Sequence changes in a minibinder against a rhodanese domain-containing protein

The target was a rhodanese domain-containing protein from Eggerthellales.

Target sequence: MAAQIVDAQFVRSHIGKLPIIDVRPAELYDEGHIPTAINVCVADFDRYGAEEADEFSKECRRHAFTEECPIIVYCQVGRHAKQACDLLEAEGYQHLYLYLGSFDDWASDPENPIEK

Starting binder: QSELQARAEAKIIANAEKYLERFVEYYVSDEDYKSADDLIEALEDFIEDMSEELQDAYRNAAVEYMKSR

A model of the two together, with the target as the first chain:
């Protein structure tokens, strides 16, 4: 099941309603992130294979993200978020929303809230 | 859902050069390509699951990006 690509409007309307995972390095997350986003840096698990998918999925579960839960995933410009979605899909996550424009798109609009 | 995805894709397509430029900045070494074909090869895993229209937008942006260098 492929992740569904979403835009900033979708993400704005689901803050506080759907879990949001920021897969950027913690330094970038700390400088600013989408409100309510939880940081799980996918580069810490960035090796393709079942072992990497399992470890990334375990970290997501520590934050109470379950396979049945719809989840918004983003990074800086989309690549790592797509990798994260591929890993989560391999672990049985069924309802992934890929915010492909990611934080660069989010930050480009001054109306979008940013949390630190 | 096709309407939500179509809207999101249309925004990316309309701004494809920006998205491609940021992809190159964050994910591709300047020494890894000398042509649009090399850059498209670097994009391959990132775009392969996208709609053909979106893939074409990234490929065309790569061609335009290389013209500006």

All structures and shifts in binding described here came from computation, not from measurement.

Round 1. R7M/Y27K changed both ends of the binder's first helix. R7 had formed a salt bridge with target D7, and Y27 had rested against target V77 and R79. The pair was predicted to impair binding, so the starting sequence remained the working design. The variant could not be placed reliably on the target. Methionine cannot keep a salt bridge, and lysine brought a positive charge near target R79, so either change may have hurt.

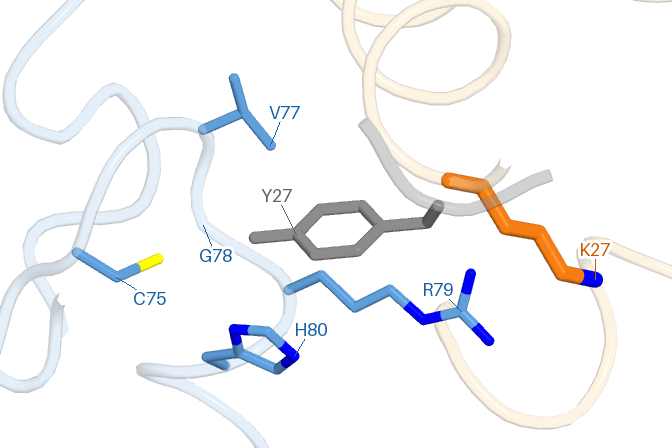
Y27K near target V77, G78, R79 and H80, with the old side chain in gray, the new one in orange and target residues in blue. Here and below, any dashes link polar atoms that lie close in one sampled model; the description keeps to bonds found in a majority of the models.

Round 2. In A8R/F23E, both in helix 1, A8 had been tucked against target I5, V6 and D7, while F23 had leaned on target R79. The variant underperformed in silico and was dropped. Its binding mode was uncertain. Arginine was probably too bulky for the alanine's place, and glutamate, although able to pair with an arginine, lacked phenylalanine's broad packing face.

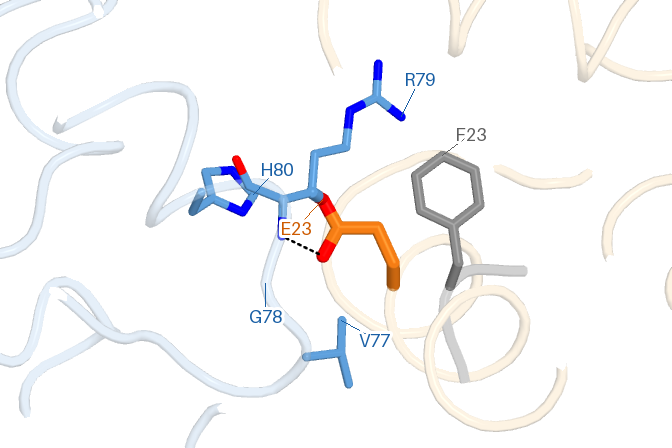
F23E beside target V77, G78, R79 and H80.

Round 3. R7S/F46Y altered the partner of target D7 along with F46, a helix 2 residue lying against target G78, R79 and L100. These changes were expected to reduce affinity and were not kept. No dependable pose emerged. Serine is short and uncharged, and tyrosine's hydroxyl may have been hard to accommodate where the plain ring had fitted.

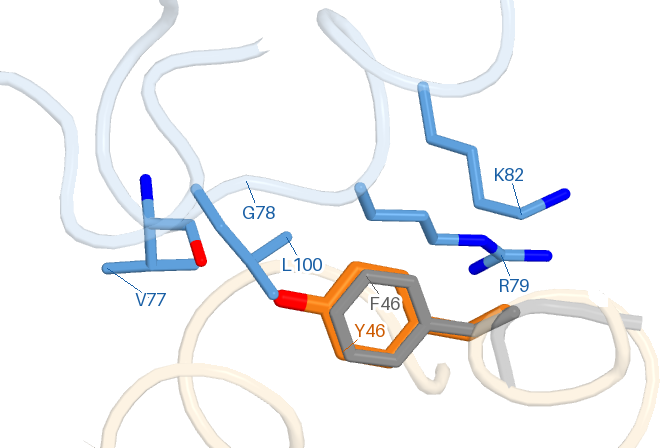
F46Y among target G78, R79, K82 and L100, overlaid on the earlier design's pose.

Round 4. R7H/A8R replaced the neighbors that had met the target's I5 to D7 stretch, R7 through charge and A8 through close packing. The combination was predicted to destabilize the complex and was set aside. With no trustworthy arrangement to inspect, one inference was that an arginine at position 8 could not stand in for the one at 7 and crowded the target instead.

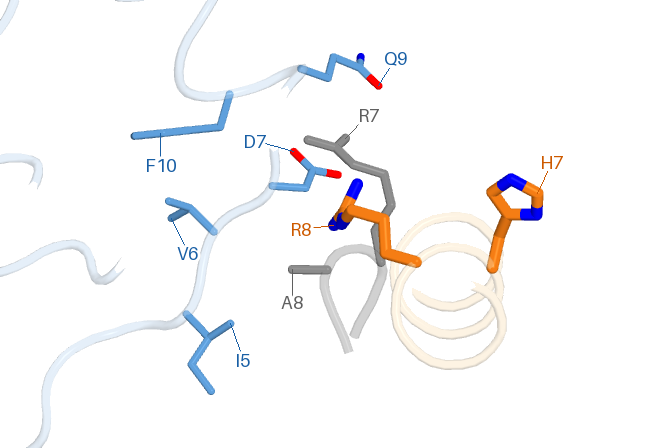
R7H/A8R by target I5, V6, D7 and Q9, superimposed on the earlier design's pose.

Round 5. Q1H/Y19S combined a change at the binder's N-terminus, which had no lasting target contact, with one in helix 1, where Y19 had touched target G101 and hydrogen-bonded to target D105. It underperformed the working design in silico and was discarded. The docking was unresolved. Serine retained a hydroxyl but lost the ring and its reach, which seemed the likelier cause.

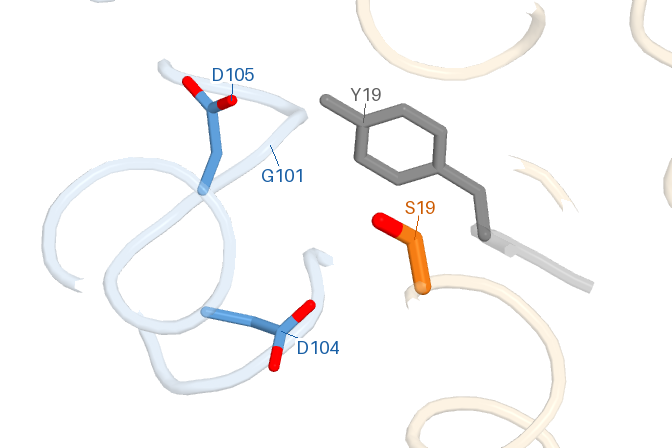
Y19S next to target G101, D104 and D105.

Round 6. R22Y/F23R changed the middle of helix 1. R22 had lain against target V77 and D104, forming a salt bridge with the latter, and F23 had covered part of target R79. Binding was predicted to be impaired, and the working design stood. No convincing complex was obtained. Reversing the order of cation and aromatic ring plausibly left target D104 without its partner and set arginine against arginine at target R79.

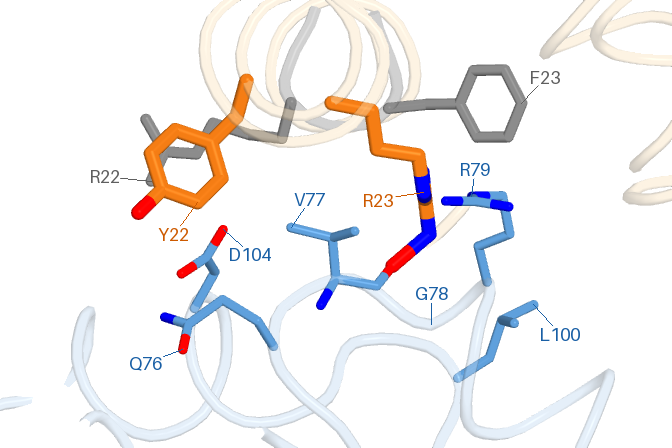
R22Y/F23R facing target V77, R79 and D104.

Round 7. F46L/D49A involved the ring that met target G78, R79 and L100, plus a binder loop aspartate that paired with target K82 but sat near the like-charged target D86. Affinity was expected to fall, so neither change was retained. The binder's placement was unclear. Any relief of repulsion may have been outweighed by the missing salt bridge or leucine's smaller surface.

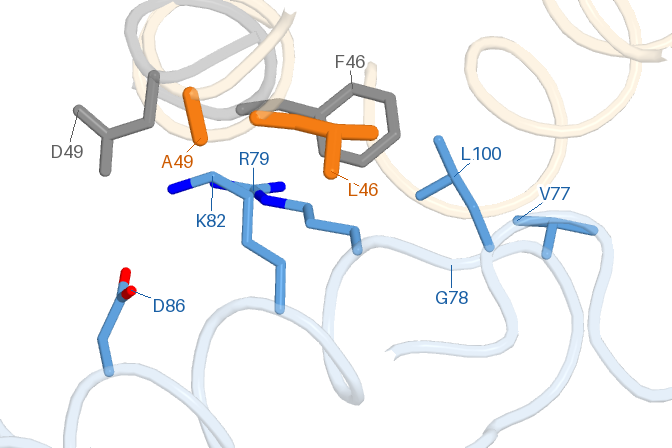
F46L/D49A near target R79, K82, D86 and L100, laid over the earlier design's pose.

Round 8. R7Y/Y19N substituted the residues that had bonded to target D7 and D105, respectively. The result was predicted to destabilize the complex and went no further. It lacked a well-defined pose. Tyrosine could not supply arginine's charge, and asparagine, like serine before it, offered hydrogen bonding at position 19 without an aromatic surface.

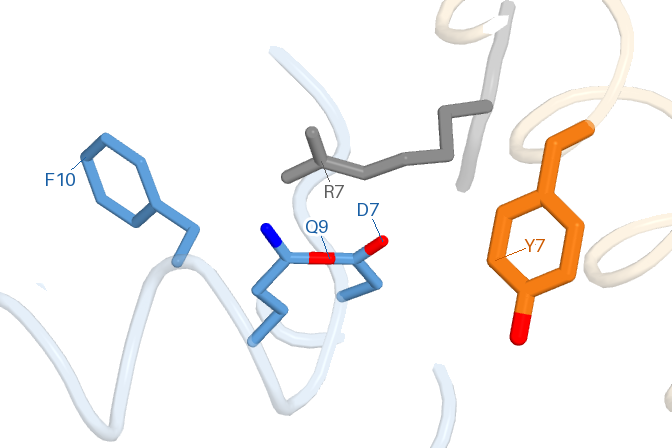
R7Y beside target D7, Q9 and F10, overlaid on the earlier design's pose.

Round 9. K11H/Y26E made two changes in helix 1, where K11 had formed a salt bridge with target D105 and Y26 had rested on target Q76 and V77. The variant outperformed the starting binder in silico and became the working design. H11 hydrogen-bonded to target D105, and E26 still touched target V77. Binder Y19 shifted its packing from target G101 to D105, R22 lost touch with target V77, and D49 lost its bridge to target K82. Histidine apparently sufficed as a polar partner, but these contacts did not explain the gain.

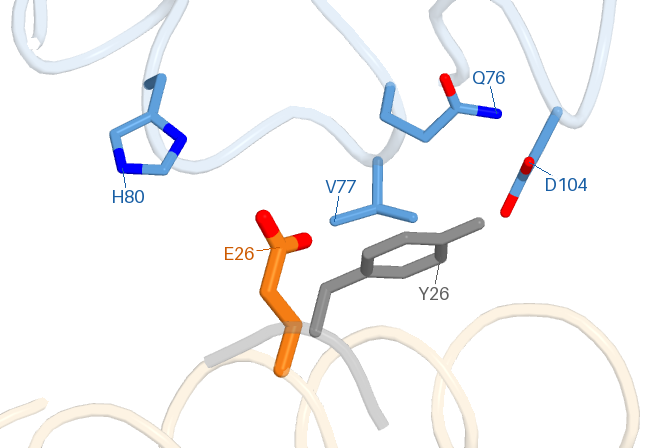
Y26E alongside target Q76, V77, H80 and D104.

Round 10. D45E/F46H changed adjacent residues in helix 2. In the working design, D45 had a backbone hydrogen bond with target K82, and F46 sat among target G78, R79, K82 and L100. The pair was expected to reduce affinity sharply and was rejected. No reliable pose was found. Glutamate preserved the charge and backbone groups at 45, so suspicion fell more on the smaller, more polar ring at 46.

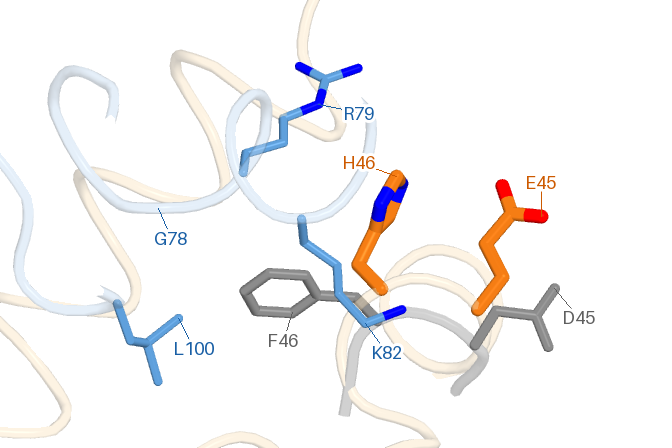
D45E/F46H near target G78, R79, K82 and L100, superimposed on the earlier design's pose.

Round 11. Q5L/F46Q exchanged a helix 1 glutamine that had touched target I5, together with the same helix 2 phenylalanine. This variant badly underperformed in silico and was left behind. Its orientation on the target was uncertain. Leucine beside isoleucine was chemically reasonable, whereas a polar amide probably made a poor substitute for the ring against target L100.

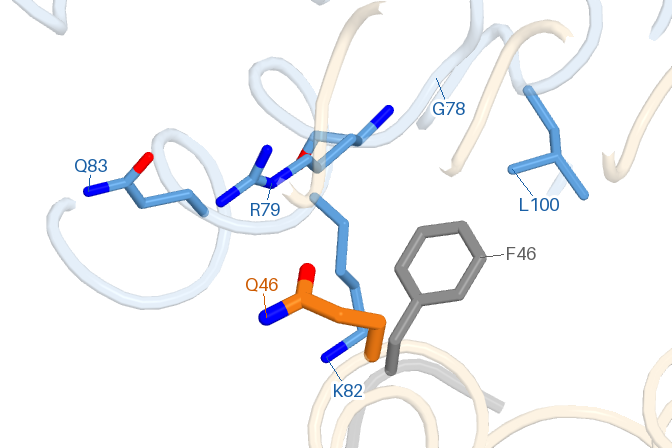
F46Q amid target G78, R79, K82 and L100, laid over the earlier design's pose.

Round 12. F46M/L54F took the ring from position 46 and introduced one in helix 3, where L54 had only grazed target L100. The complex was predicted to be strongly destabilized, and the working design was unchanged. The model gave no credible binding mode. Flexible methionine may have lacked the shape needed at 46, although crowding by F54 was also possible.

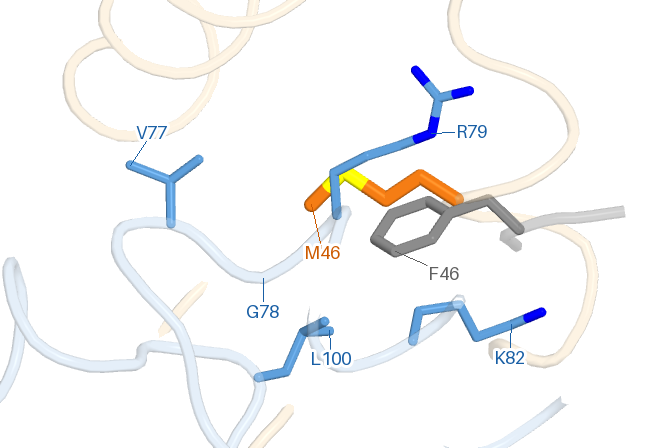
F46M by target G78, R79, K82 and L100.

Round 13. Q1T/R7Y altered the N-terminal glutamine, which had no persistent target partner, and R7, which now touched target Q9 as well as pairing with target D7. The changes were predicted to impair binding severely and were dropped. The pose was again indeterminate. Since Q1 lay outside the interface, losing arginine's charge and reach was the more plausible explanation.

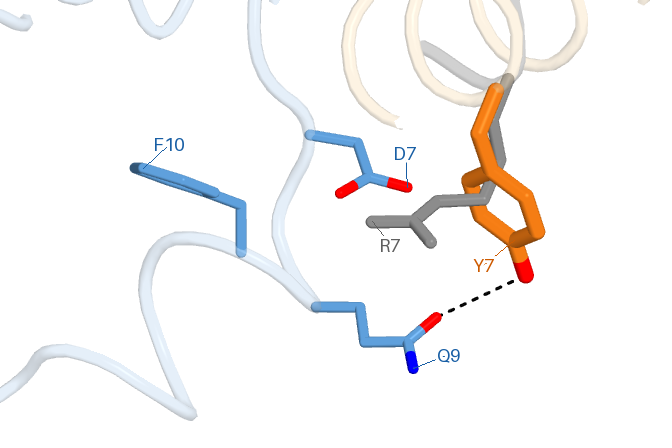
R7Y next to target D7, Q9 and F10.

Round 14. A8R/E9D changed the alanine nestled against target I5, V6 and D7 and the following glutamate, which had just brushed target I5. A large drop in affinity was expected, so the pair was not adopted. The binder could not be positioned with confidence. Crowding at 8 would fit both earlier A8R variants, though aspartate is also a poorer helix former than glutamate.

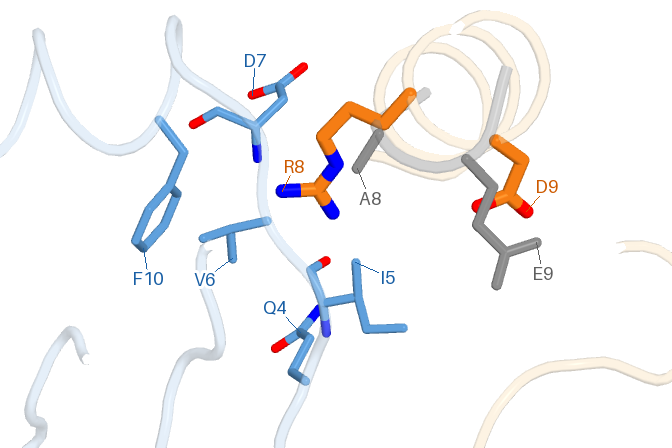
A8R/E9D along target Q4, I5, V6 and D7, overlaid on the earlier design's pose.

Round 15. Y19F/Y27F removed the hydroxyls from two helix 1 tyrosines. Y19 had lain against target D105 and hydrogen-bonded to target S108, while Y27 had rested on target R79. The pair was predicted to improve binding and was carried forward. Both rings kept their packing partners, F27 added a backbone hydrogen bond with target R79, and binder Q5 gained a hydrogen bond to the backbone of target I5. Set beside the earlier serine, asparagine and lysine variants, this suggested that the rings mattered more than the hydroxyls.

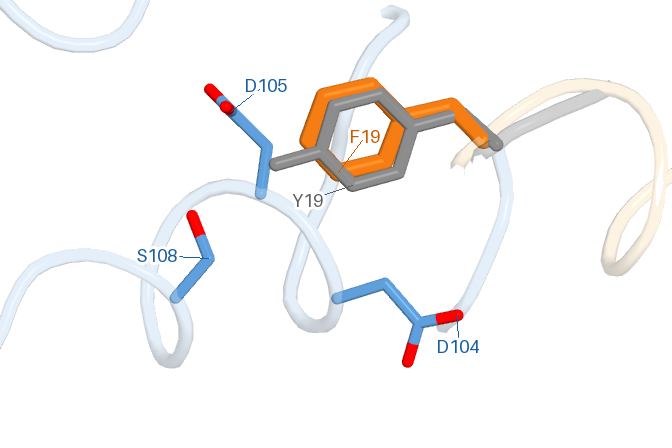
Y19F beside target D104, D105 and S108.

Round 16. A8E/D30I changed helix 1 at the alanine facing target I5 to D7 and at an aspartate that then formed a salt bridge with target R79. The variant fell far short of the working design in silico and was discarded. No clear pose was available. Glutamate would have added bulk and a like charge beside target D7, while isoleucine could not pair with target R79, so either could have been responsible.

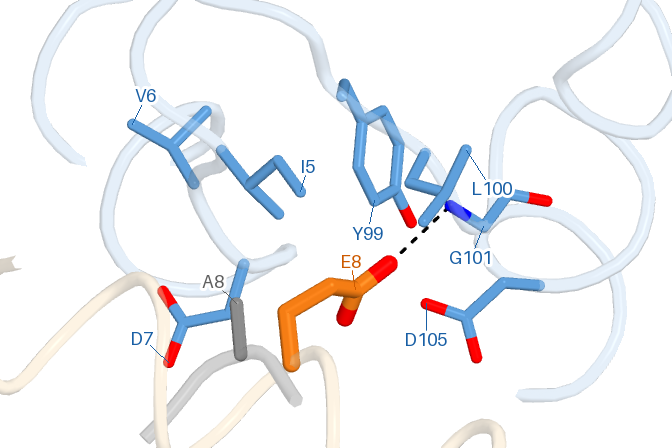
A8E near target I5, V6, D7 and L100.

Round 17. M50F/S68R replaced a binder loop methionine that had touched target L100 and a helix 3 serine with no regular target contact. The changes were predicted to stabilize the complex, and both entered the working design. F50 reached target M1, I5 and K82 as well as L100, while R68 stayed off the interface. Binder F19 also met target S108, F46 gained a backbone hydrogen bond with target K82, and D49 touched target M1. The larger ring probably covered this partly hydrophobic patch better, although it was not tested alone.

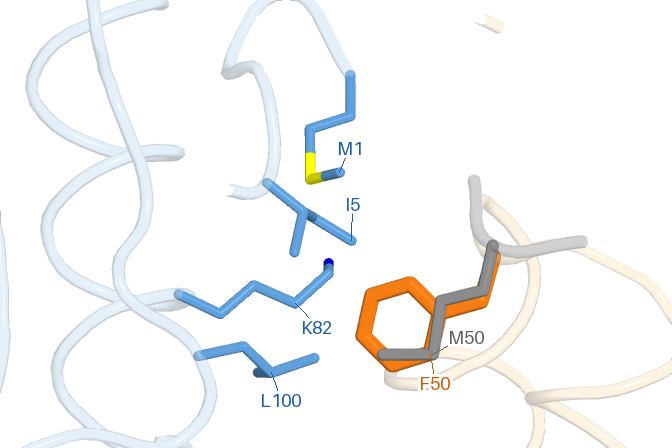
M50F among target M1, I5, K82 and L100.

Round 18. L20I/V28E changed two helix 1 residues that had no sustained contact with the target. Together they were expected to enhance affinity, and they were kept. Neither new side chain engaged the target. Binder F19, R22 and F46 regained packing against target G101, V77 and L100, respectively. Meanwhile, F19 lost target S108, F23 lost target V77, and F27 lost its backbone bond with target R79. A subtle adjustment of the helix was possible, but the contacts gave no clear explanation.

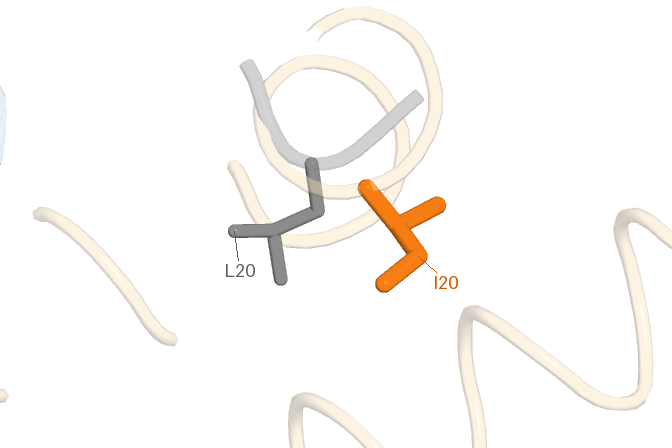
L20I, with no target residue close enough to be drawn.

The best design overall carried K11H/Y19F/L20I/Y26E/Y27F/V28E/M50F/S68R. It far outperformed the starting binder in silico, and its interface was predicted with confidence.

Final binder: QSELQARAEAHIIANAEKFIERFVEEFESDEDYKSADDLIEALEDFIEDFSEELQDAYRNAAVEYMKRR

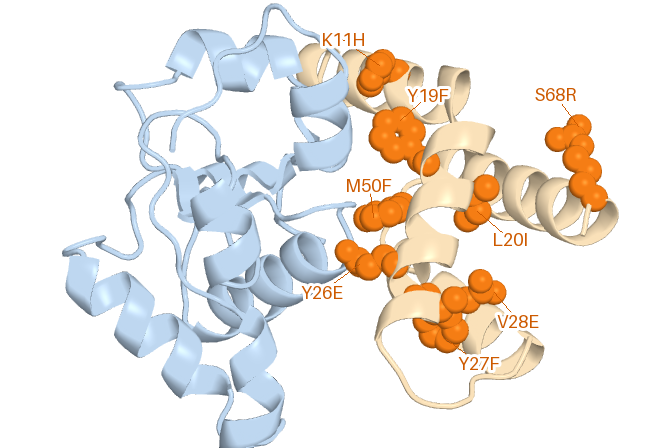
The whole final complex, with the target in pale blue, the binder in pale orange and side chains that differ from the start as orange spheres.

Because changes always came in pairs, the lessons for individual positions remained inferences. Along helix 1, the predictions favored a small A8 against target I5 to D7, flanked by hydrophobic L4 on target V6 and F10 and I12 on target L100. The target's acidic residues were best met by R7 at D7, R22 at D104 and a hydrogen-bonding H11 at D105. Aromatic rings were favored at binder 19, over target G101 and D105, and at 23, against target R79. Phenylalanine was also accepted at 27, though it was not among the final contacts.

Beyond that helix, the predictions favored F46 and F50 around target L100 and K82, with F50 extending to target M1 and I5 and binder D49 pairing with K82. They argued against large charged residues at 8, giving up arginine at 7 or 22, and trading the rings at 19, 23 or 27 for polar side chains. Position 46 looked especially selective, since every variant that replaced its phenylalanine, even with tyrosine, leucine or methionine, was predicted to impair binding.